Scientist: The target is a DUF4156 domain-containing protein from the Erythrobacter/Porphyrobacter group: MLGLTFAALALLAQTSEIVWRDAETVEVTVTFAAKDRGNPFPQGTALLKARAAEACGDKGTPAAQGEPVVTGIAMAGGKPQVSMSGVYACRKS

The starting design is a 93-residue minibinder: QNTVILYSNPNLYYFEVEIGGKLYDFYFVPPKKGSKLYIFDADEGKGVLESKVKSSYIDDKKLYLETEDGIKVDYDFKTKKVNVEITEEQLNQ

Modelled complex:
């Protein structure tokens, strides 16, 4: 497996993880460097929605199932690294 | 100690706190997925500490937390005043 070395790159890049709850419902987790010292929810929510859309694909458009939650904050690289998760139902129109 | 709460909801509380002339960012993650307090030095842009919260209380009037290493935060939502008990040794790690 050709994995990227991630200690320094993780401070500059975002990562994500997907867990399917059922055939049309996905839990998405993103980890990202916060752009500023403020509220991470706008940035994290946008990243979650984008990743959920990729995961849903042909299954439909992601519909958030509740508000995203913070699952962790790491202290690295001069900025907070924030992990957030959300649950999305893929809905066909 | 001065503070501005920039964001609050059941999943994350965020405070700007001035201590000894320096500005810190406090992030409090409530107990839903493990409760922690994260502190960043906002002026120097670096992490200060991450501590497990051993007790907390939140209602519509106030927020109180105490960490396992003895840090205490008391915030009044009406007056927007914070009291923080933290040592210089803890802030200098």
């Amino acid at each position: 497996m050709l994995g990227l070395t991630f200690a320094a790159l993780a401070l500059l890049a975002q990562t994500s993880e997907i867990v399917w709850r059922d055939a049309e419902t996905v839990e998405v987790t993103v980890t990202f460097a916060a752009k500023d010292r403020g509220n991470p929810f706008p940035q994290g929510t946008a990243l979650l929605k984008a990743r959920a859309a990729e995961a849903c694909g042909d299954k439909g458009t992601p519909a958030a199932q509740g508000e995203p939650v913070v699952t962790g904050i790491a202290m690295a690289g001069g900025k907070p690294q924030v992990s957030m998760s959300g649950v999305y139902a893929c809905r066909k129109s | 100690q001065n503070t501005v709460i920039l964001y609050s909801n059941p999943n994350l509380y965020y405070f700007e706190v001035e201590i000894g002339g320096k500005l810190y960012d406090f992030y409090f993650v409530p107990p839903k997925k493990g409760s922690k307090l994260y502190i960043f030095d906002a002026d120097e842009g670096k992490g200060v500490l991450e501590s497990k919260v051993k007790s907390s209380y939140i209602d519509d009037k106030k927020l109180y937390l105490e960490t396992e290493d003895g840090i205490k935060v008391d915030y009044d939502f009406k007056t927007k005043k914070v009291n923080v008990e933290i040592t210089e040794e803890q802030l200098n790690q």

Where do they meet?

Colleague: The binder's strands lie against target P40 and F41 in a helix, V70 and I73 in strands, and loop residues including R37, M75 and P80. Binder L12, Y27, Y38 and F40 supply nonpolar packing, while E16 and D25 form salt bridges with target R37. All structures are predicted, and each mutation's effect is inferred from the modelled interface rather than measured.

Scientist: What does I39→T do in the binder's fourth strand?

Colleague: The mutant ranks lower. I39 only grazes target M75, yet with threonine the binder cannot be placed reliably. Isoleucine may support the binder's own fold in a way that a smaller, more polar residue cannot.

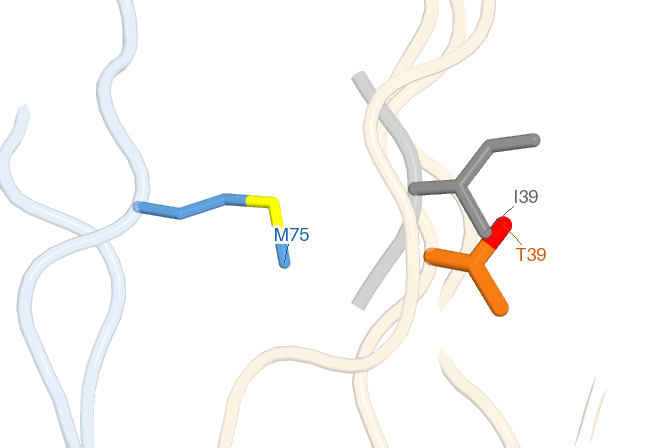
Binder I39→T is shown near target M75, with the old side chain gray, the new one orange and the target blue. Only one of the repeated predictions is pictured each time, with dashes for its possible hydrogen bonds; the discussion ignores those that don't recur across predictions.

Scientist: And F40→M, next door?

Colleague: It is predicted to bind worse. F40 rests against target I73, M75 and P80, whereas methionine leaves the binding arrangement uncertain. A flat, rigid ring probably suits this nonpolar patch better than a flexible chain.

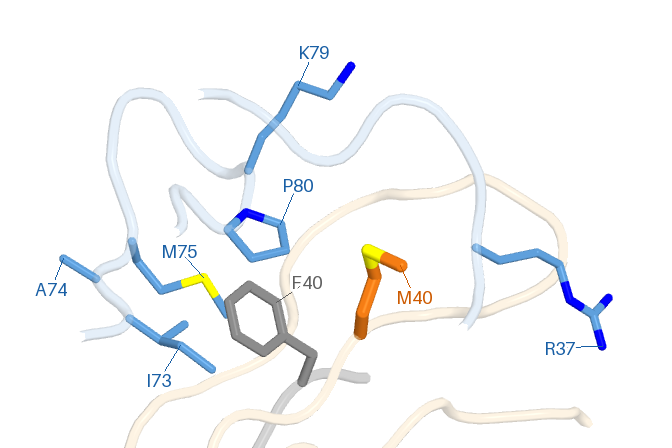
Binder F40→M is shown with target residues including I73, M75 and P80.

Scientist: What about Y38→F on the same strand?

Colleague: Computed binding is about the same. Removing the hydroxyl costs a hydrogen bond to the backbone of target I73, but the ring still meets I73 and M75, suggesting that packing matters more. Binder N11 also shifts its hydrogen bond from the backbone of target P68 to that of V70. The parent keeps tyrosine.

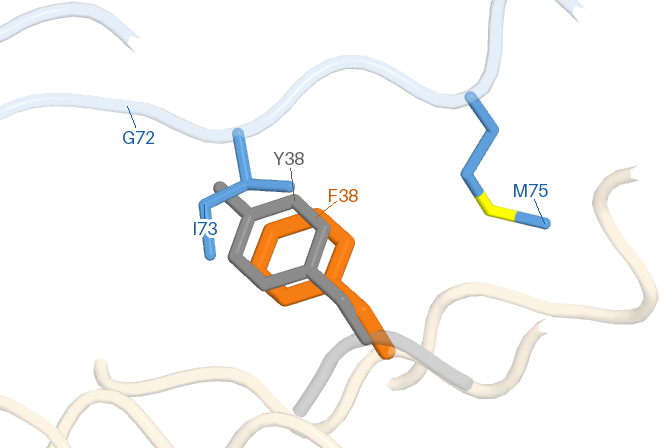
Binder Y38→F appears beside target G72, I73 and M75.

Scientist: How does Y27→L fare in the third strand?

Colleague: The modelled interface deteriorates. Y27 lies against target I73, and the leucine mutant has no dependable placement. Leucine is hydrophobic too, but may lack the reach or flat face needed here.

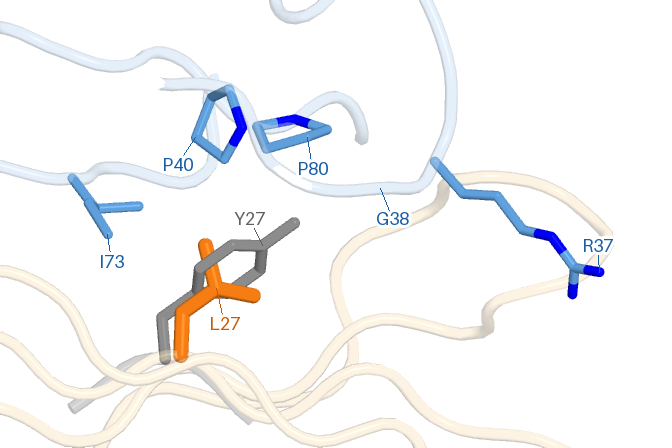
Binder Y27→L is shown with target residues including G38, P40, I73 and P80.

Scientist: And L49→Q in the fifth strand?

Colleague: It ranks about level, so the starting design remains the parent. Either side chain only brushes target M75, which may explain the tolerance. Elsewhere, binder N9 gains contact with target F41, and binder N11 loses its hydrogen bond to target P68.

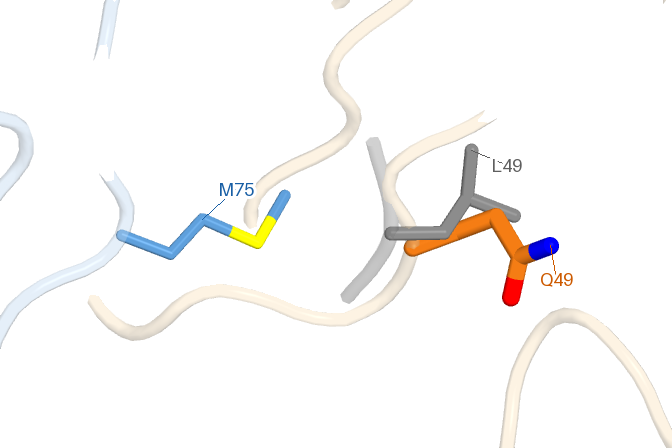
Binder L49→Q appears near target M75.

Scientist: What happens with G45→S, also in that strand?

Colleague: Computed binding goes up, and this mutant becomes the parent. Glycine scarcely reaches target G78 and K79. S45 makes a backbone-to-backbone hydrogen bond with G78, and binder G47 makes another with target G77. Serine, being less flexible, may steady the strand against this loop.

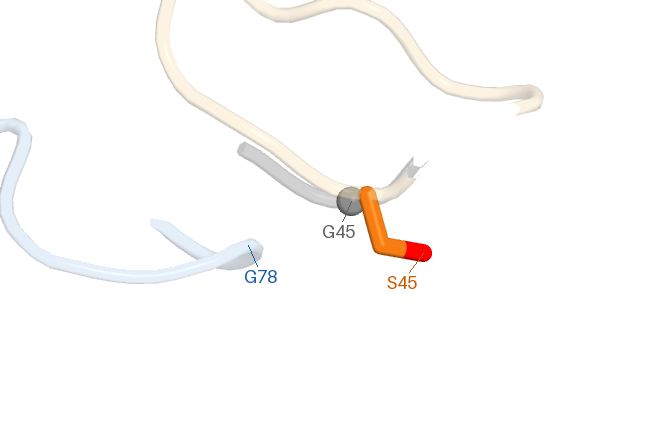
Binder G45→S is shown beside target G78.

Scientist: What if that serine then changes, S45→L?

Colleague: That is computed to be unfavorable, so serine stays. Leucine leans on target G78, but both backbone hydrogen bonds disappear, and binder F40 trades contact with target P80 for A74. The extra bulk may shift how the strand meets the loop.

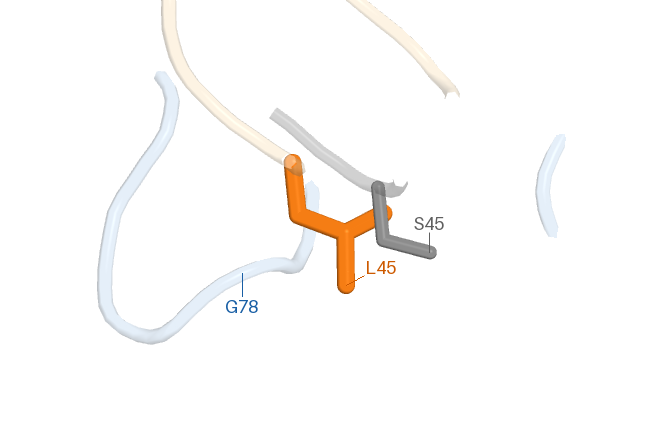
Binder S45→L is shown beside target G78.

Scientist: How about N9→D in the first strand?

Colleague: The mutant ranks higher and is carried forward. In the parent, N9 only skims target F41 and E67, while aspartate settles against F41. Binder L12 gains packing and a backbone hydrogen bond with target N39, and binder Y14 replaces Y27 in bonding to the backbone of target G38. The bond from binder G47 to target G77 is lost, so a closer fit around N39 seems to outweigh it.

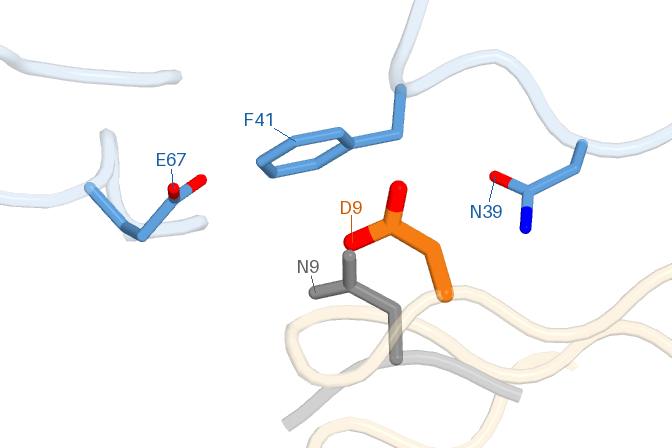
Binder N9→D appears with target N39, F41 and E67.

Scientist: What does K46→R do in the fifth strand?

Colleague: Computed binding goes down, and the parent keeps lysine. Both residues are positive and make only glancing contact with target G77 and G78. Farther away, binder L12 loses its hold on target N39, and the bond to target G38 passes from binder Y14 back to Y27. The local contacts do not explain that shift.

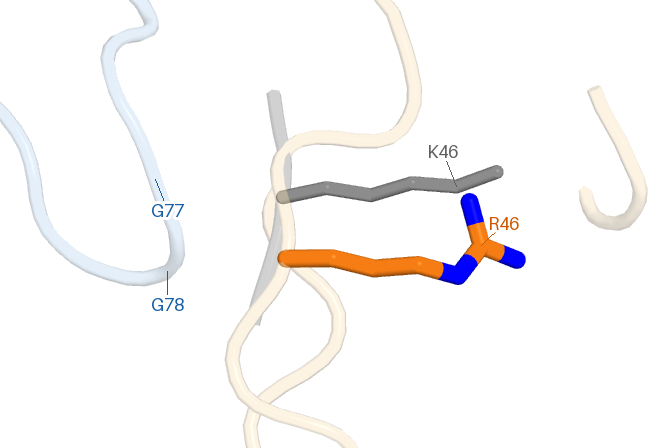
Binder K46→R is shown near target G77 and G78.

Scientist: Suppose P10→G and E44→K in loops, P30→K in the third strand, and K46→R come together?

Colleague: The modelled interface improves, and all four enter the parent. Proline has no lasting target contact, but G10 forms a backbone hydrogen bond with target E67. Binder D9 gains a hydrogen bond to target N39, which binder L12 releases, and binder N11 leaves target F41 to pack and hydrogen-bond with V70. Binder K30 and K44, like their predecessors, make no stable contact, and R46 remains peripheral. Freeing the loop at position 10 is a plausible cause, but no single mutation can take the credit.

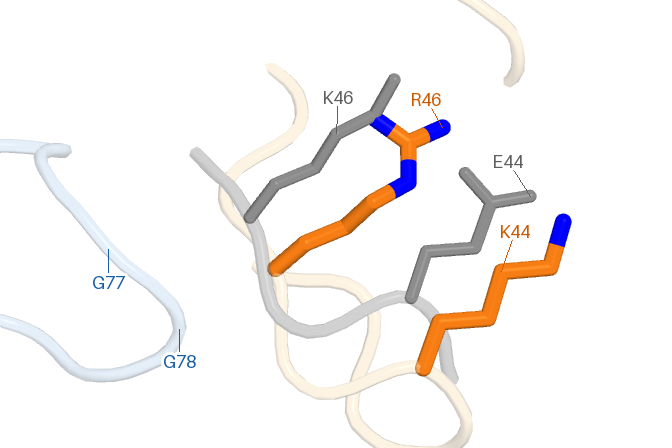
Binder K46→R and E44→K are shown with target G77 and G78.

Scientist: And P31→S, in the loop after the third strand?

Colleague: It is predicted to bind better and becomes the parent. Neither residue has a persistent contact with the target, so the contacts offer no explanation. Removing proline might relax the binder's backbone.

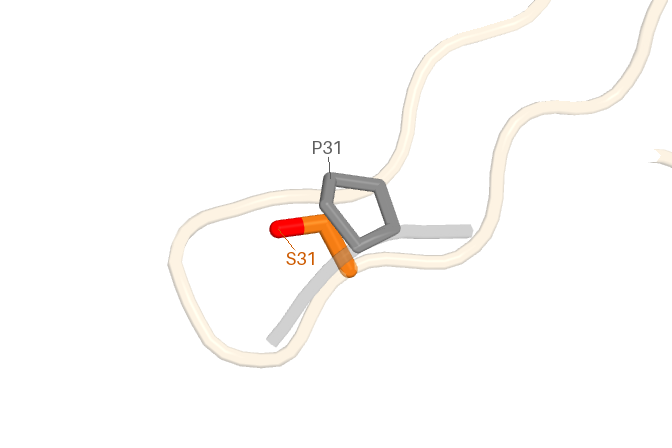
Binder P31→S is shown with no target residue close enough to draw.

Scientist: What about Y7→F in the first strand, with the reversions D9→N, G10→P and K30→P?

Colleague: That mutant ranks far lower and is dropped. Binder F7 keeps contact with target N39 and adds F41, but position 9 loses its hydrogen bond to N39, and position 10 its bond to target E67. Binder Y27 again takes over the bond to target G38 from Y14, and leaves target P40. Position 30 still has no stable contact. Disrupted hydrogen bonding may be responsible, though the four effects cannot be separated.

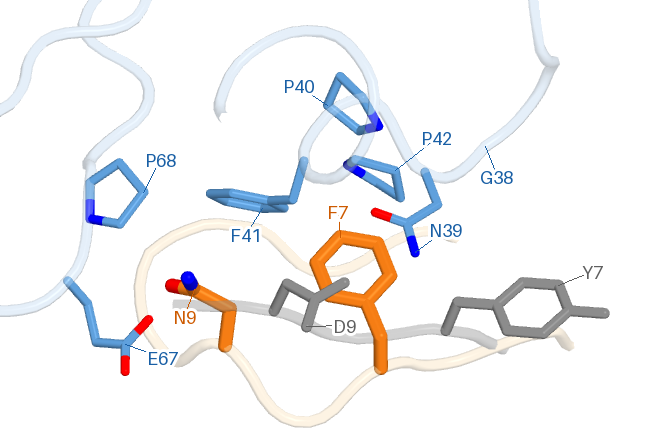
Binder D9→N and Y7→F appear with target residues including N39, F41 and E67.

Scientist: How does G10→T fare alone?

Colleague: It is computed to be unfavorable. Threonine touches target F41 in place of glycine's backbone bond to E67. Although binder L6 gains contact with target N39, binder D9 loses N39 and F41, and binder Y14 loses its bond to target G38. A side chain branched so near the backbone may distort this loop.

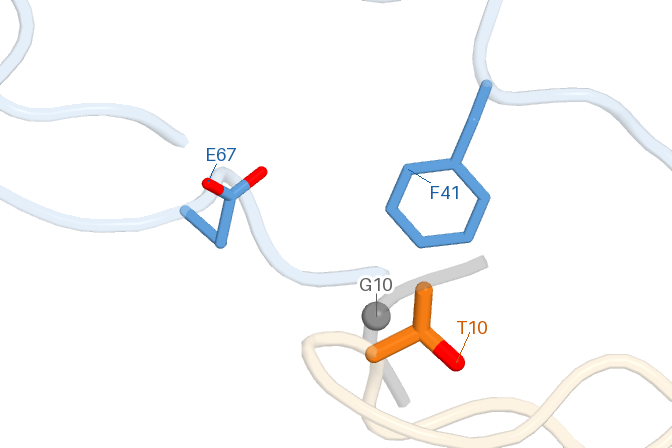
Binder G10→T is shown with target F41 and E67.

Scientist: And Y24→F in the third strand?

Colleague: Predicted binding is essentially unchanged, and the parent stands. Tyrosine hardly reaches target R37 and phenylalanine has no consistent contact, so the hydroxyl appears to contribute little.

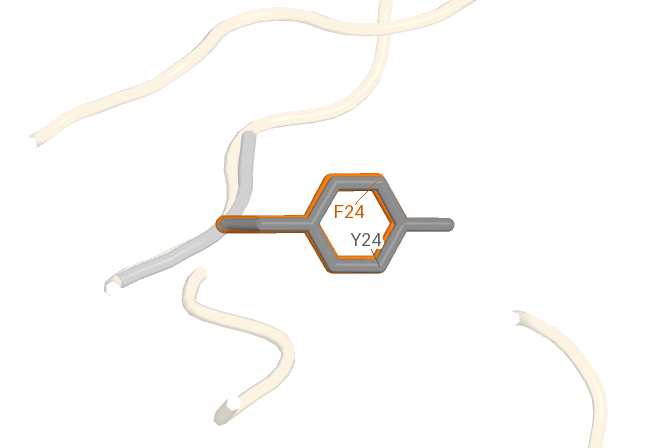
Binder Y24→F appears with no target residue near enough to draw.

Scientist: What comes of combining D9→F, Y14→W, Y27→F and R46→K, all in strands?

Colleague: The modelled interface deteriorates, so none is kept. Binder F9 spreads over target G38 through F41 but cannot make aspartate's hydrogen bond to N39. Binder W14 leaves target G38 and N39 for R37, F27 loses target P40, and K46 stays marginal. The bond from binder G10 to target E67 also goes. Added bulk may displace polar contacts, but the blame cannot be assigned to one mutation.

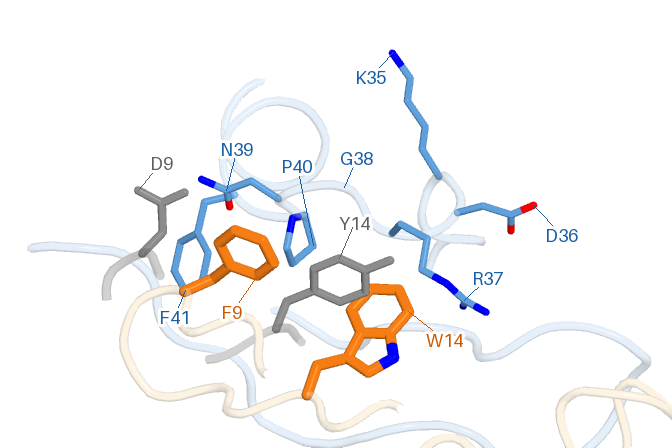
Binder D9→F and Y14→W are shown along target K35 through F41.

Scientist: Back in the loop, what does G10→N do?

Colleague: It ranks about the same, and glycine stays. The backbone bond to target E67 gives way to packing against F41 and E67 and a hydrogen bond to the backbone of target P68. Asparagine adopts glycine-like turn conformations more readily than threonine does, which may be why the neighboring contacts survive.

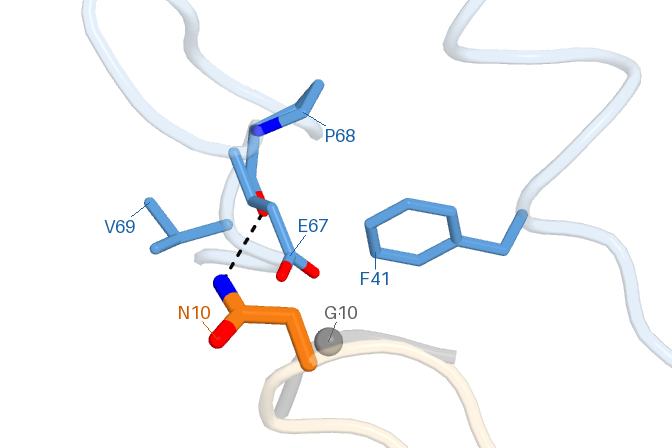
Binder G10→N appears with target F41, E67, P68 and V69.

Scientist: And D9→Y by itself?

Colleague: Computed binding goes down. The ring covers target G38 through F41, but aspartate's hydrogen bond to N39 is lost, as are those from binder G10 to target E67 and binder Y14 to target G38. New contacts elsewhere, including a bond from binder Y38 to the backbone of target I73, apparently do not compensate. A large ring seems to crowd this polar network.

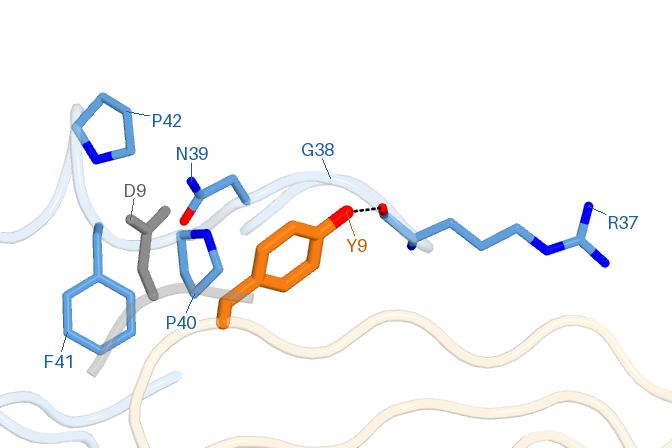
Binder D9→Y is shown along target R37 through P42.

Scientist: Which design is best overall?

Colleague: The parent carrying N9→D, P10→G, P30→K, P31→S, E44→K, G45→S and K46→R ranks far higher than the start, and its interface is predicted with confidence. Its sequence is: QNTVILYSDGNLYYFEVEIGGKLYDFYFVKSKKGSKLYIFDADKSRGVLESKVKSSYIDDKKLYLETEDGIKVDYDFKTKKVNVEITEEQLNQ

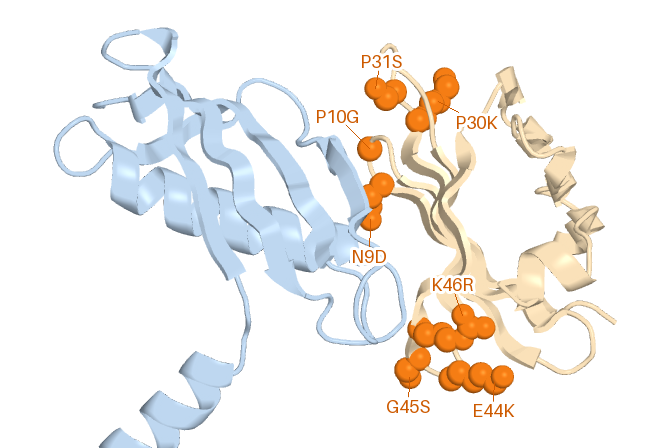
The whole final complex shows the target in pale blue and the binder in pale orange, with side chains that differ from the start as orange spheres.

Scientist: So what does this target want from a binder?

Colleague: The predictions favor aromatic rings at binder positions 27 and 40, against the nonpolar patch of target I73, M75 and P80, with either tyrosine or phenylalanine at 38. Binder L12 covers target P40, F41 and V70, and binder E16 and D25 pair with target R37, though no mutant tests those three.

Beside that packing, they favor hydrogen bonds from binder D9 to target N39, and from binder N11 and Y14 to the target backbone at V70 and G38. In the binder, that goes with aspartate at 9 and glycine or asparagine at 10. Serine is preferred at 31 and 45, and isoleucine at 39, perhaps for their effects on the binder's shape.

They disfavor a large ring at 9, threonine at 10 or 39, leucine at 27 or 45, and methionine at 40. Extra packing that costs the surrounding hydrogen bonds tends to lower predicted binding.